# Substitutions in an antibody Fv against Enterocin A immunity protein

The target is the Enterocin A immunity protein from Clostridium, possibly a single domain of it.

Target sequence: MDNNNVSINMKTIEKIINELKEIQNLTPEDAVKYRVNNLIEILAEVTNFNSEESIEDIIYLKMKEAMSKNPDLHVKLYMLYRGLNDGKISKEEAKEMYQNYVQMYPFDSMIY

Starting Fv, numbered sequentially along each chain: VH: QVQLVQSGAEVKKPGSSVKVSCKASGGSLKNKAVSWVRQAPGQGLEWMGGILPVFRFTNYAQKFQGRVTITADESSAYMELSSLRSEDTAVYYCATSIGAGFRSALKYWGQGTLVTVSS VL: DIQMTQSPSTLSASVGDRVTITCRASQNVDNYLAWYQQKPGKAPNLLIYKASTLLTGVPSRFSGSGSGTEFTLTISSLQPDDLATYYCQQSDQLSTFGQGTKVEVK

Predicted structure:
């Protein structure tokens, strides 16, 4: 079956968060607060980079290192980084593509 | 690994407020939940509230609603507790989650800040 | 807020004993349950999250089980380093700690 992932920018996420805050402020009802908290947890997971560094940062740092060590890898990571920041590539796609590029264009200690 | 360093011990009078800071080093608070947990002398752990810094979204335990304010920036979180009483004497910990959201467990803990409220 | 009840409050055991600590939630918290160990004068240390997932670096003698409203922390063979106070924590809605279980040497 086809992948049904979509790309949503952070401005849209922020608008959703702000609406949820407003809904929570409109009523003291625990049932509403519970549902708002569930939505916040979903948004946290969707936008989450479960590592101490985001996939964007991982790609950026490796891209900088590759500039002098493997220019072909640098170009691939630059395009990946730009695609990820433009919202054309999802976080999960970026992780897979990153792993493939690093395998295809390795560094070794002899090149150094 | 993230390390959390808290501000120093404080002695306060009843009716005043205290603000405890929590600074992350070796990482960021981005995409983590930050919780504040206190422990009165000889007592158990008590969750006070938390924040998702990227969303600026806060949750507070019912007991502290109206007295506690939690804020954060990219590298630090703050907890302010107002209208202090003697039973607020405790060690106050900040802690960050292992994963995203408030449902994640708290892996990284600050060293604790003793707040003493006495007349 | 969800209430968390631990039992026992204090537990005396010998080195090598199997130790079982239970935690009950006042309502279903799915698997959003963590276990912490705390030694005097120190911050708590996370042992187990999502009810049964052992944190990397925690000894394998620790295990967690349960879901919904009833949860168990087990130490298969108590060691001297395990003498501490143990807390459960639900984080499904807001967060609540149990009152703690102090493990002492018999």
């Amino acid at each position: 079956m086809d992948n049904n992932n979509v790309s949503i920018n952070m401005k849209t996420i922020e608008k959703i968060i702000n609406e949820l805050k407003e809904i929570q402020n409109l009523t003291p009802e625990d049932a509403v607060k519970y549902r708002v908290n569930n939505l916040i947890e979903i948004l946290a997971e969707v936008t989450n980079f479960n590592s101490e560094e985001s996939i964007e940062d991982i790609i950026y740092l490796k891209m900088k290192e590759a500039m002098s060590k493997n220019p072909d890898l640098h170009v691939k990571l630059y395009m990946l980084y730009r695609g990820l920041n433009d919202g054309k590539i999802s976080k999960e796609e970026a992780k897979e593509m990153y792993q493939n590029y690093v395998q295809m264009y390795p560094f070794d200690s002899m090149i150094y | 690994q993230v390390q959390l360093v808290q501000s120093g011990a404080e002695v306060k009078k009843p009716g005043s407020s205290v603000k405890v800071s929590c600074k992350a080093s070796g990482g960021s608070l981005k995409n983590k939940a930050v919780s504040w947990v206190r422990q009165a002398p000889g007592q158990g752990l008590e969750w006070m509230g938390g924040i998702l810094p990227v969303f600026r979204f806060t949750n507070y335990a019912q007991k502290f609603q109206g007295r506690v304010t939690i804020t954060a920036d990219e590298s630090s979180a703050y907890m302010e507790l107002s209208s202090l009483r003697s039973e607020d004497t405790a060690v106050y910990y900040c802690a960050t989650s292992i994963g995203a959201g408030f449902r994640s467990a708290l892996k990284y803990w600050g060293q604790g800040t003793l707040v003493t409220v006495s007349s | 807020d969800i209430q968390m009840t631990q039992s026992p409050s204090t537990l005396s055991a010998s080195v090598g004993d199997r130790v079982t600590i239970t935690c009950r939630a006042s309502q279903n918290v799915d698997n959003y349950l963590a276990w912490y160990q705390q030694k005097p004068g120190k911050a708590p240390n996370l042992l187990i999250y999502k009810a049964s997932t052992l944190l990397t670096g925690v000894p394998s003698r620790f295990s967690g089980s349960g879901s919904g409203t009833e949860f168990t922390l087990t130490i298969s063979s108590l060691q001297p380093d395990d003498l501490a106070t143990y807390y459960c924590q639900q984080s499904d809605q807001l967060s609540t700690f149990g009152q703690g279980t102090k493990v002492e040497v018999k």

All structures and binding effects described here come from computation, not measurement.

## 1. Heavy Phe102, heavy Tyr108 and light Gln93

All told, the variant with heavy Phe102→Leu, heavy Tyr108→Phe and light Gln93→Ile is predicted to bind more weakly than the starting design, which remains the reference. Originally, the backbone of Phe102 (CDR-H3) hydrogen-bonds to target Glu41, Tyr108 grazes target Glu52, and Gln93 (CDR-L3) packs against target Tyr34. The variant has no reliable pose, and the loss cannot be assigned to one substitution.

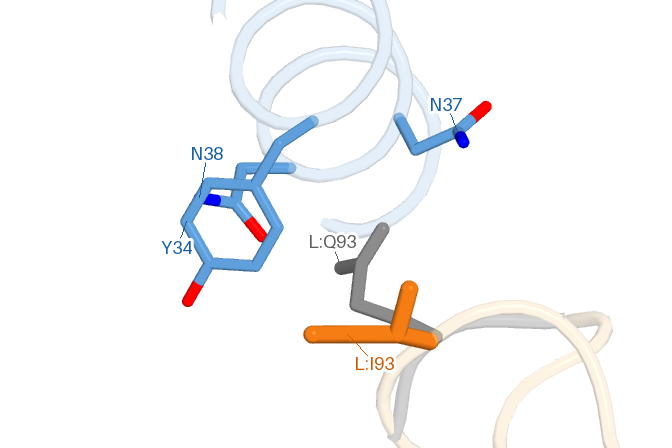
Light Gln93→Ile on the earlier pose, with the old side chain gray, the new one orange, and target Tyr34, Asn37 and Asn38 blue. The close-ups each come from a single predicted structure, whose polar contacts are dashed; only those that persist from model to model count as bonds in the text.

## 2. Heavy Arg103

Here heavy Arg103→Val sharply lowers predicted binding and is dropped. In the reference, this CDR-H3 arginine hydrogen-bonds to target Asn38, lies against target Glu41 and bonds to that glutamate through its backbone. The variant cannot be placed with confidence. Valine is short and nonpolar, so it probably supplies neither the reach nor the hydrogen-bond donors this patch favors.

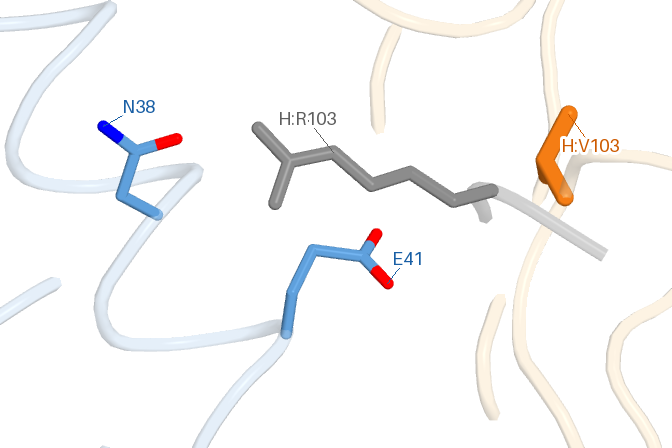
Heavy Arg103→Val on the earlier pose, beside target Asn38 and Glu41.

## 3. Heavy Arg103

On this prediction, heavy Arg103→Met would make binding much weaker, so arginine stays. No dependable pose emerges. Methionine retains much of arginine's length and flexibility, but carries no charge and cannot donate a side-chain hydrogen bond to target Asn38. This suggests that reach alone is insufficient beside the acidic target Glu41.

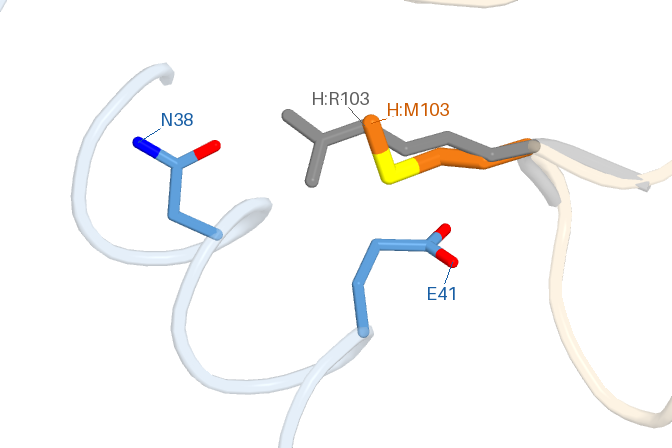
Heavy Arg103→Met on the earlier pose, beside target Asn38 and Glu41.

## 4. Heavy Leu29, Ser97 and Ala100

With heavy Leu29→Phe, Ser97→Gly and Ala100→Ile on the binder, predicted binding is down against the reference, and none is kept. Leu29 (CDR-H1) and Ser97 (CDR-H3) have no steady target contact, whereas Ala100 (CDR-H3) sits against target Ala44 and Asn48. The variant's placement is uncertain, so crowding by isoleucine cannot be distinguished from changes within the loops.

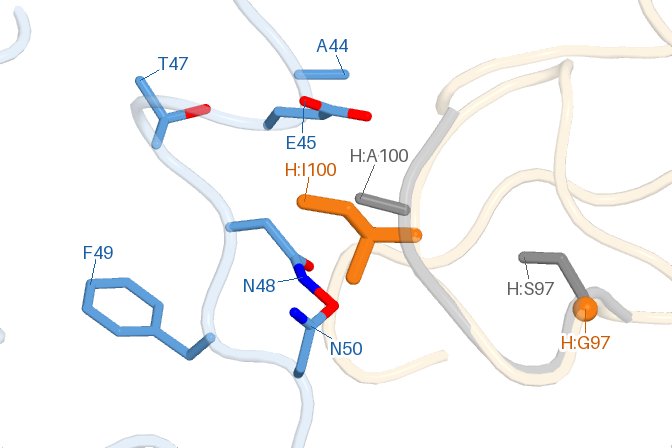
Heavy Ala100→Ile and Ser97→Gly on the earlier pose, with target Ala44, Glu45 and Thr47 through Asn50.

## 5. Heavy Lys30, heavy Ala100 and light Gln93

For heavy Lys30→Asn, heavy Ala100→Thr and light Gln93→Leu, predicted binding improves relative to the reference, and this variant replaces it. Asn30 (CDR-H1) hydrogen-bonds to target Ser51, where lysine had no stable contact. Thr100 keeps target Ala44 and exchanges Asn48 for Glu45. Leu93 extends the packing on target Tyr34 to Asp30 and Lys33, plausibly because leucine suits an aromatic ring and the carbon stems of charged side chains.

The pose also shifts, and heavy Asn59 gains a hydrogen bond to target Gln24. The benefit belongs to the combination.

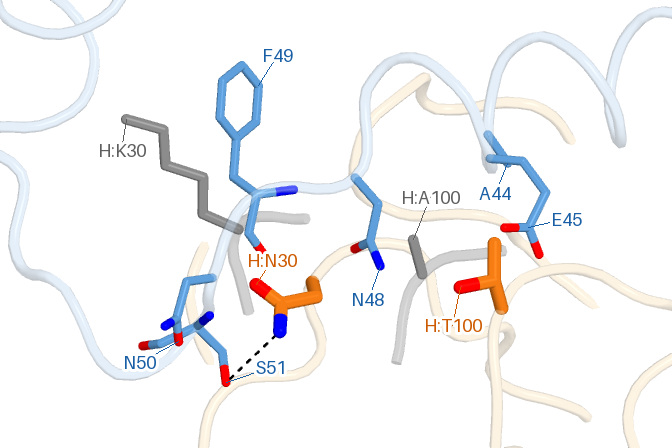
Heavy Ala100→Thr and Lys30→Asn, with target Ala44, Glu45 and Asn48 through Ser51.

## 6. Heavy Ser28, Asn59 and Arg103

Taken together, heavy Ser28→Arg, Asn59→Asp and Arg103→Tyr are predicted to weaken binding greatly, and the reference stands. Ser28 (CDR-H1) has no steady contact, but Asn59 (CDR-H2) hydrogen-bonds to target Gln24 and Asn37. Aspartate removes its amide donor, while tyrosine removes the positive charge beside target Glu41. Either could contribute, but no trustworthy pose is available.

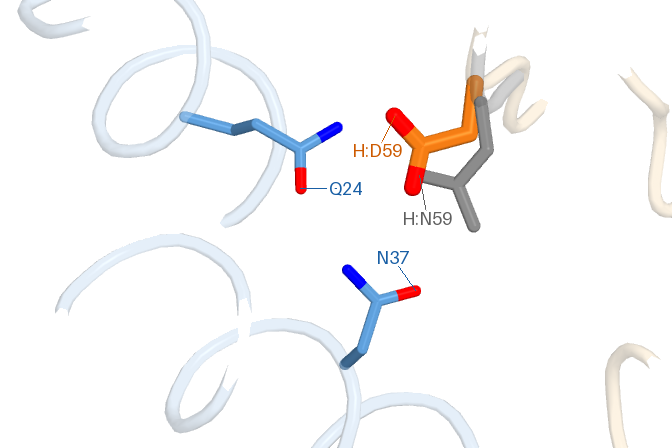
Heavy Asn59→Asp on the earlier pose, beside target Gln24 and Asn37.

## 7. Heavy Thr100 and Arg103

Here heavy Thr100→Val and Arg103→Gly reduce predicted binding steeply, and both are discarded. No convincing pose is found. Valine roughly preserves the shape of threonine, which packs against target Ala44 and Glu45, whereas glycine removes the entire side chain that reaches target Asn38. Variants 2 and 3 make the arginine the likelier cause, although valine is not tested separately.

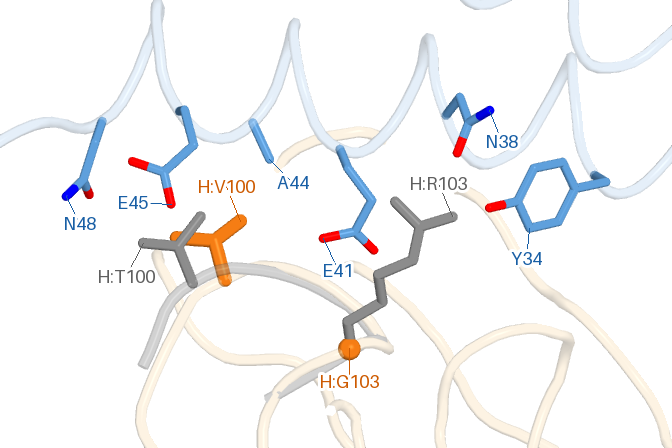
Heavy Thr100→Val and Arg103→Gly on the earlier pose, with target Tyr34, Asn38, Glu41, Ala44, Glu45 and Asn48.

## 8. Heavy Phe102, heavy Arg103 and light Leu94

On this prediction, heavy Phe102→Leu, heavy Arg103→Lys and light Leu94→Phe would make binding weaker, leaving the reference unchanged. Leu102 preserves the backbone hydrogen bond to target Glu41. Lys103 still bonds to target Asn38 and packs against Glu41, but loses its own backbone bond to the latter. Phe94 (CDR-L3) rests on target Lys33, which leucine only brushed.

As the pose shifts, heavy Phe57 loses its packing on target Gln24, and heavy Thr100 leaves target Ala44. A positive hydrogen-bond donor appears to reproduce part of arginine's role.

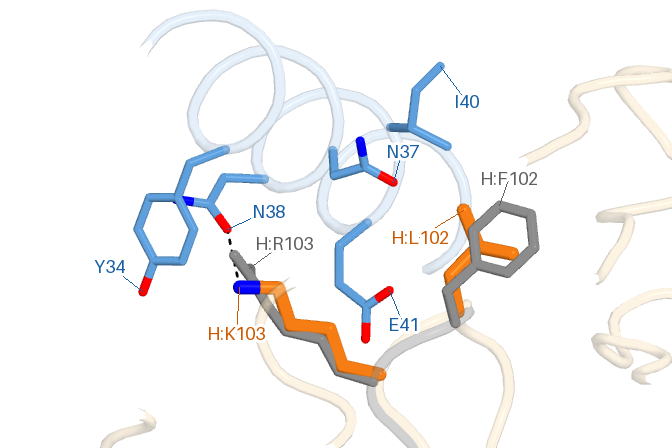
Heavy Arg103→Lys and Phe102→Leu, with the old binder laid onto the new pose beside target Tyr34, Asn37, Asn38, Ile40 and Glu41.

## 9. Heavy Thr58, Asn59 and Gly101

With heavy Thr58→Ile, Asn59→Leu and Gly101→Ser on the binder, predicted binding is far below the reference, so the set is rejected. In the reference, the backbone of Thr58 (CDR-H2) bonds to target Gln24, and Gly101 (CDR-H3) lightly touches target Glu41. Leucine cannot reproduce the side-chain bonds from Asn59 to target Gln24 and Asn37, and serine may constrain CDR-H3. With the pose unresolved, these remain possibilities.

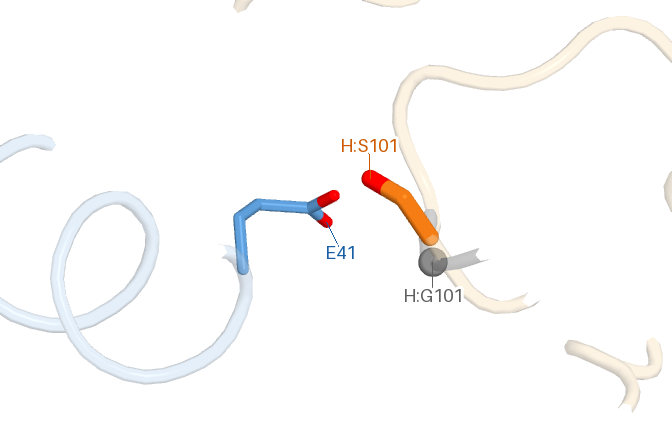
Heavy Gly101→Ser on the earlier pose, beside target Glu41.

## 10. Light Leu93

For light Leu93→Asp, predicted binding persists essentially unchanged, and leucine is retained. Aspartate keeps the packing on target Tyr34 but gives up target Asp30 and Lys33. Elsewhere, heavy Thr100 packs against target Asn48, heavy Arg103 hydrogen-bonds to target Tyr34, and heavy Lys107 forms a salt bridge with target Glu53. These gains may offset the loss, and position 93 appears not to require a hydrophobic residue.

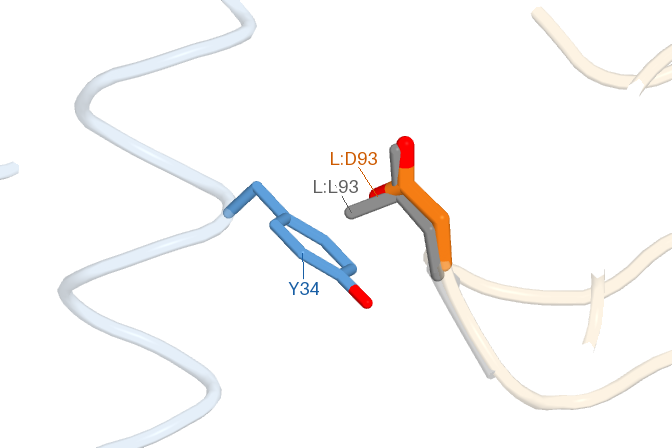
Light Leu93→Asp, with the old binder laid onto the new pose beside target Tyr34.

## 11. Heavy Phe57

All told, the heavy Phe57→Leu variant is predicted to bind far more weakly and is not adopted. This CDR-H2 ring packs against target Lys21, Gln24, Val36 and Ile40, bridging neighboring helical segments. Leucine yields no well-defined pose. It is hydrophobic too, so the site probably depends on the size and flat shape of the ring.

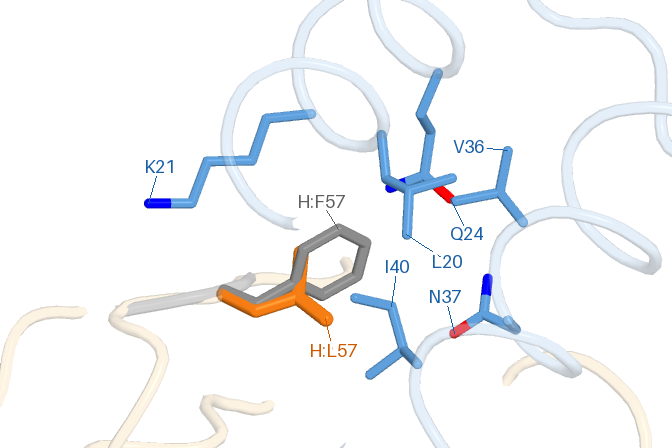
Heavy Phe57→Leu on the earlier pose, with target Leu20, Lys21, Gln24, Val36, Asn37 and Ile40.

## 12. Light Asp92

Here light Asp92→Glu markedly lowers predicted binding, and aspartate stays. Asp92 (CDR-L3) packs against target Tyr34, whereas the variant finds no reliable placement. The charge is unchanged, so the longer side chain may fit poorly, but the contacts do not explain so large a loss.

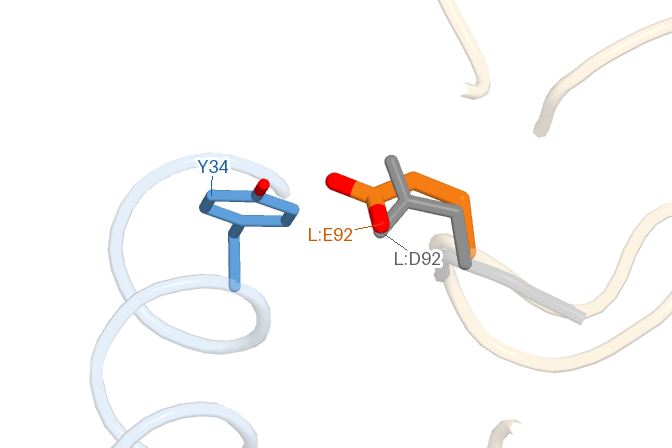
Light Asp92→Glu on the earlier pose, beside target Tyr34.

## 13. Heavy Phe55 and light Leu93

On this prediction, heavy Phe55→Leu and light Leu93→Tyr would leave binding about the same, and neither is carried forward. Leu55 (CDR-H2) keeps the packing against target Ile17, Leu43 and Ala44, suggesting that an aliphatic side chain can cover this hydrophobic patch, but loses the backbone bond to target Lys21. Tyr93 retains target Lys33 and Tyr34 while trading Asp30 for Asn37.

In the shifted pose, heavy Arg103 and light Asp92 gain hydrogen bonds to target Tyr34, and heavy Asn59 loses its bond to target Gln24. Opposing effects may cancel.

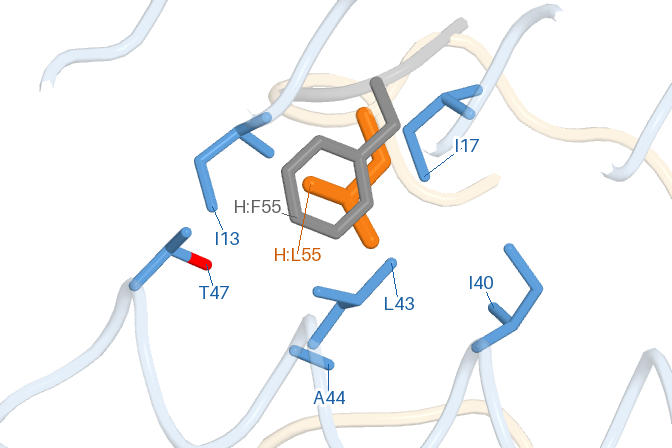
Heavy Phe55→Leu, with the old binder laid onto the new pose beside target Ile13, Ile17, Ile40, Leu43, Ala44 and Thr47.

## 14. Heavy Asn59 and Arg103

With heavy Asn59→Gly and Arg103→Phe on the binder, predicted binding is steeply down, and the reference holds. No credible pose results. Neither new residue can form the side-chain hydrogen bonds that Asn59 makes to target Gln24 and Asn37, or that Arg103 makes to target Asn38. Losing this polar network is a likely cause, though each position's share is unknown.

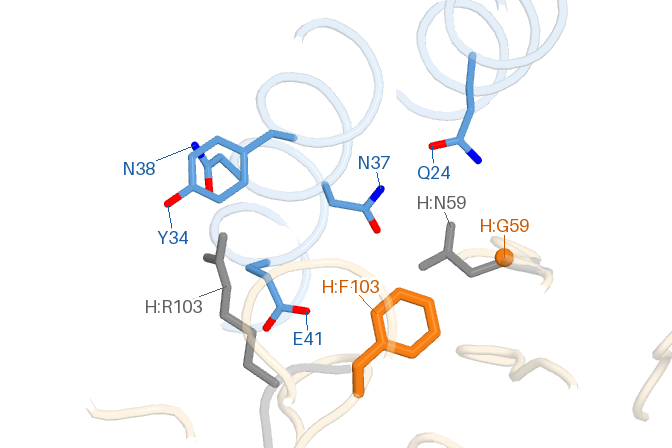
Heavy Arg103→Phe and Asn59→Gly on the earlier pose, with target Gln24, Tyr34, Asn37, Asn38 and Glu41.

## 15. Light Lys50

For light Lys50→Tyr, predicted binding improves, and the variant becomes the reference. Lysine at this CDR-L2 position has no steady contact, whereas tyrosine packs against target Lys64 and Glu65. Its ring probably suits the carbon portions of these helical side chains, and it removes a positive charge near that lysine.

The pose shifts: heavy Ile98 packs against target Leu61, light Asp30 forms a salt bridge with target Lys69, and light Asn31 bonds to the backbone of target Glu65. Heavy Phe57 loses target Gln24. One substitution thus appears to draw several loops onto this helix.

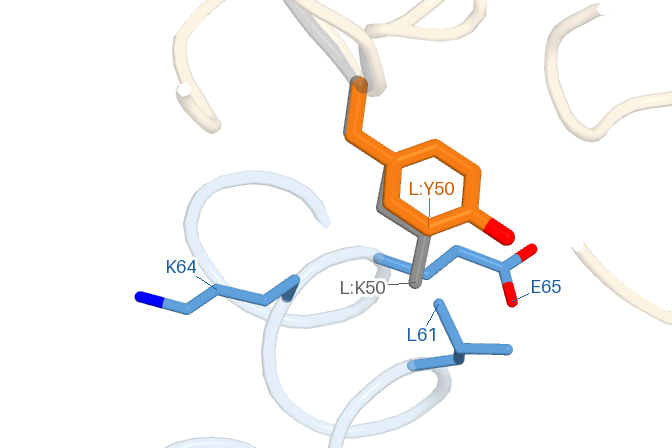
Light Lys50→Tyr, with the old binder laid onto the new pose beside target Leu61, Lys64 and Glu65.

## 16. Heavy Ser97 and light Asp92

All told, the variant with heavy Ser97→Gly and light Asp92→Leu is predicted to bind more strongly, and it is the new reference. Position 97 has no stable target contact before or after. Leu92 packs against target Tyr34 as aspartate did, with similar reach but a nonpolar surface that may suit the ring better.

Heavy Phe102 gains packing on target Ile40, while heavy Thr100 loses its packing on target Ala44 and a hydrogen bond to target Asn48. Glycine may let CDR-H3 settle differently, but neither substitution is isolated.

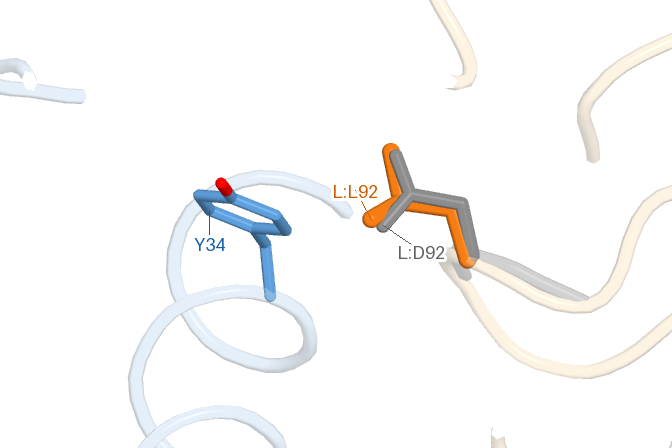
Light Asp92→Leu beside target Tyr34.

## 17. Heavy Leu29, heavy Thr100 and light Tyr50

Here heavy Leu29→Phe, heavy Thr100→Ile and light Tyr50→Lys greatly lower predicted binding, and none is retained. Position 29 still lacks a steady contact. Ile100 packs against target Ala44, Glu45 and Asn48, where threonine only skimmed the surface, but Lys50 gives up target Lys64 and Glu65.

Heavy Ile98 also leaves target Leu61, light Asn31 loses its bond to the target Glu65 backbone, and heavy Ser28 loses its backbone bond to target Glu52. Much of this reverses variant 15, implicating the loss of tyrosine, although the heavy substitutions may contribute.

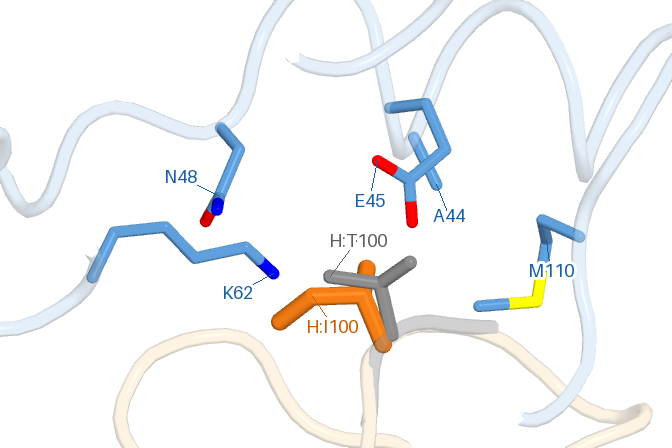
Heavy Thr100→Ile, with the old binder laid onto the new pose beside target Ala44, Glu45, Asn48, Lys62 and Met110.

## Final design and target preferences

Variant 16 is the best overall, with a confidently modelled interface and much stronger predicted binding than the start. It carries heavy Lys30→Asn, Ser97→Gly and Ala100→Thr, plus light Lys50→Tyr, Asp92→Leu and Gln93→Leu.

Final sequence: VH: QVQLVQSGAEVKKPGSSVKVSCKASGGSLNNKAVSWVRQAPGQGLEWMGGILPVFRFTNYAQKFQGRVTITADESSAYMELSSLRSEDTAVYYCATGIGTGFRSALKYWGQGTLVTVSS VL: DIQMTQSPSTLSASVGDRVTITCRASQNVDNYLAWYQQKPGKAPNLLIYYASTLLTGVPSRFSGSGSGTEFTLTISSLQPDDLATYYCQQSLLLSTFGQGTKVEVK

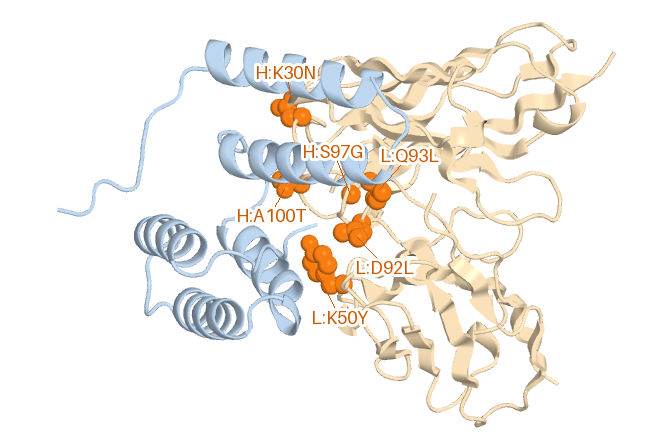
The final complex, with the target pale blue, the binder pale orange and the side chains that differ from the start as orange spheres.

The predictions favor an aromatic ring at heavy 57 against target Val36 and Ile40, and a large hydrophobic residue at heavy 55 over target Ile17, Leu43 and Ala44. They favor arginine at heavy 103 for target Asn38 and Glu41. Asparagine at heavy 59, bonding to target Gln24 and Asn37, also appears worth keeping, though it is never changed alone.

On the light chain, they favor tyrosine at 50 against target Lys64 and Glu65, supported by light Asp30 pairing with target Lys69 and heavy Ile98 covering target Leu61. Leucines at light 92 and 93 suit target Tyr34, with 93 tolerating varied chemistry.

The predictions argue against uncharged residues at heavy 103, leucine at heavy 57, glutamate at light 92 and lysine at light 50. Extra bulk at heavy 100 shows no benefit in the combinations tested.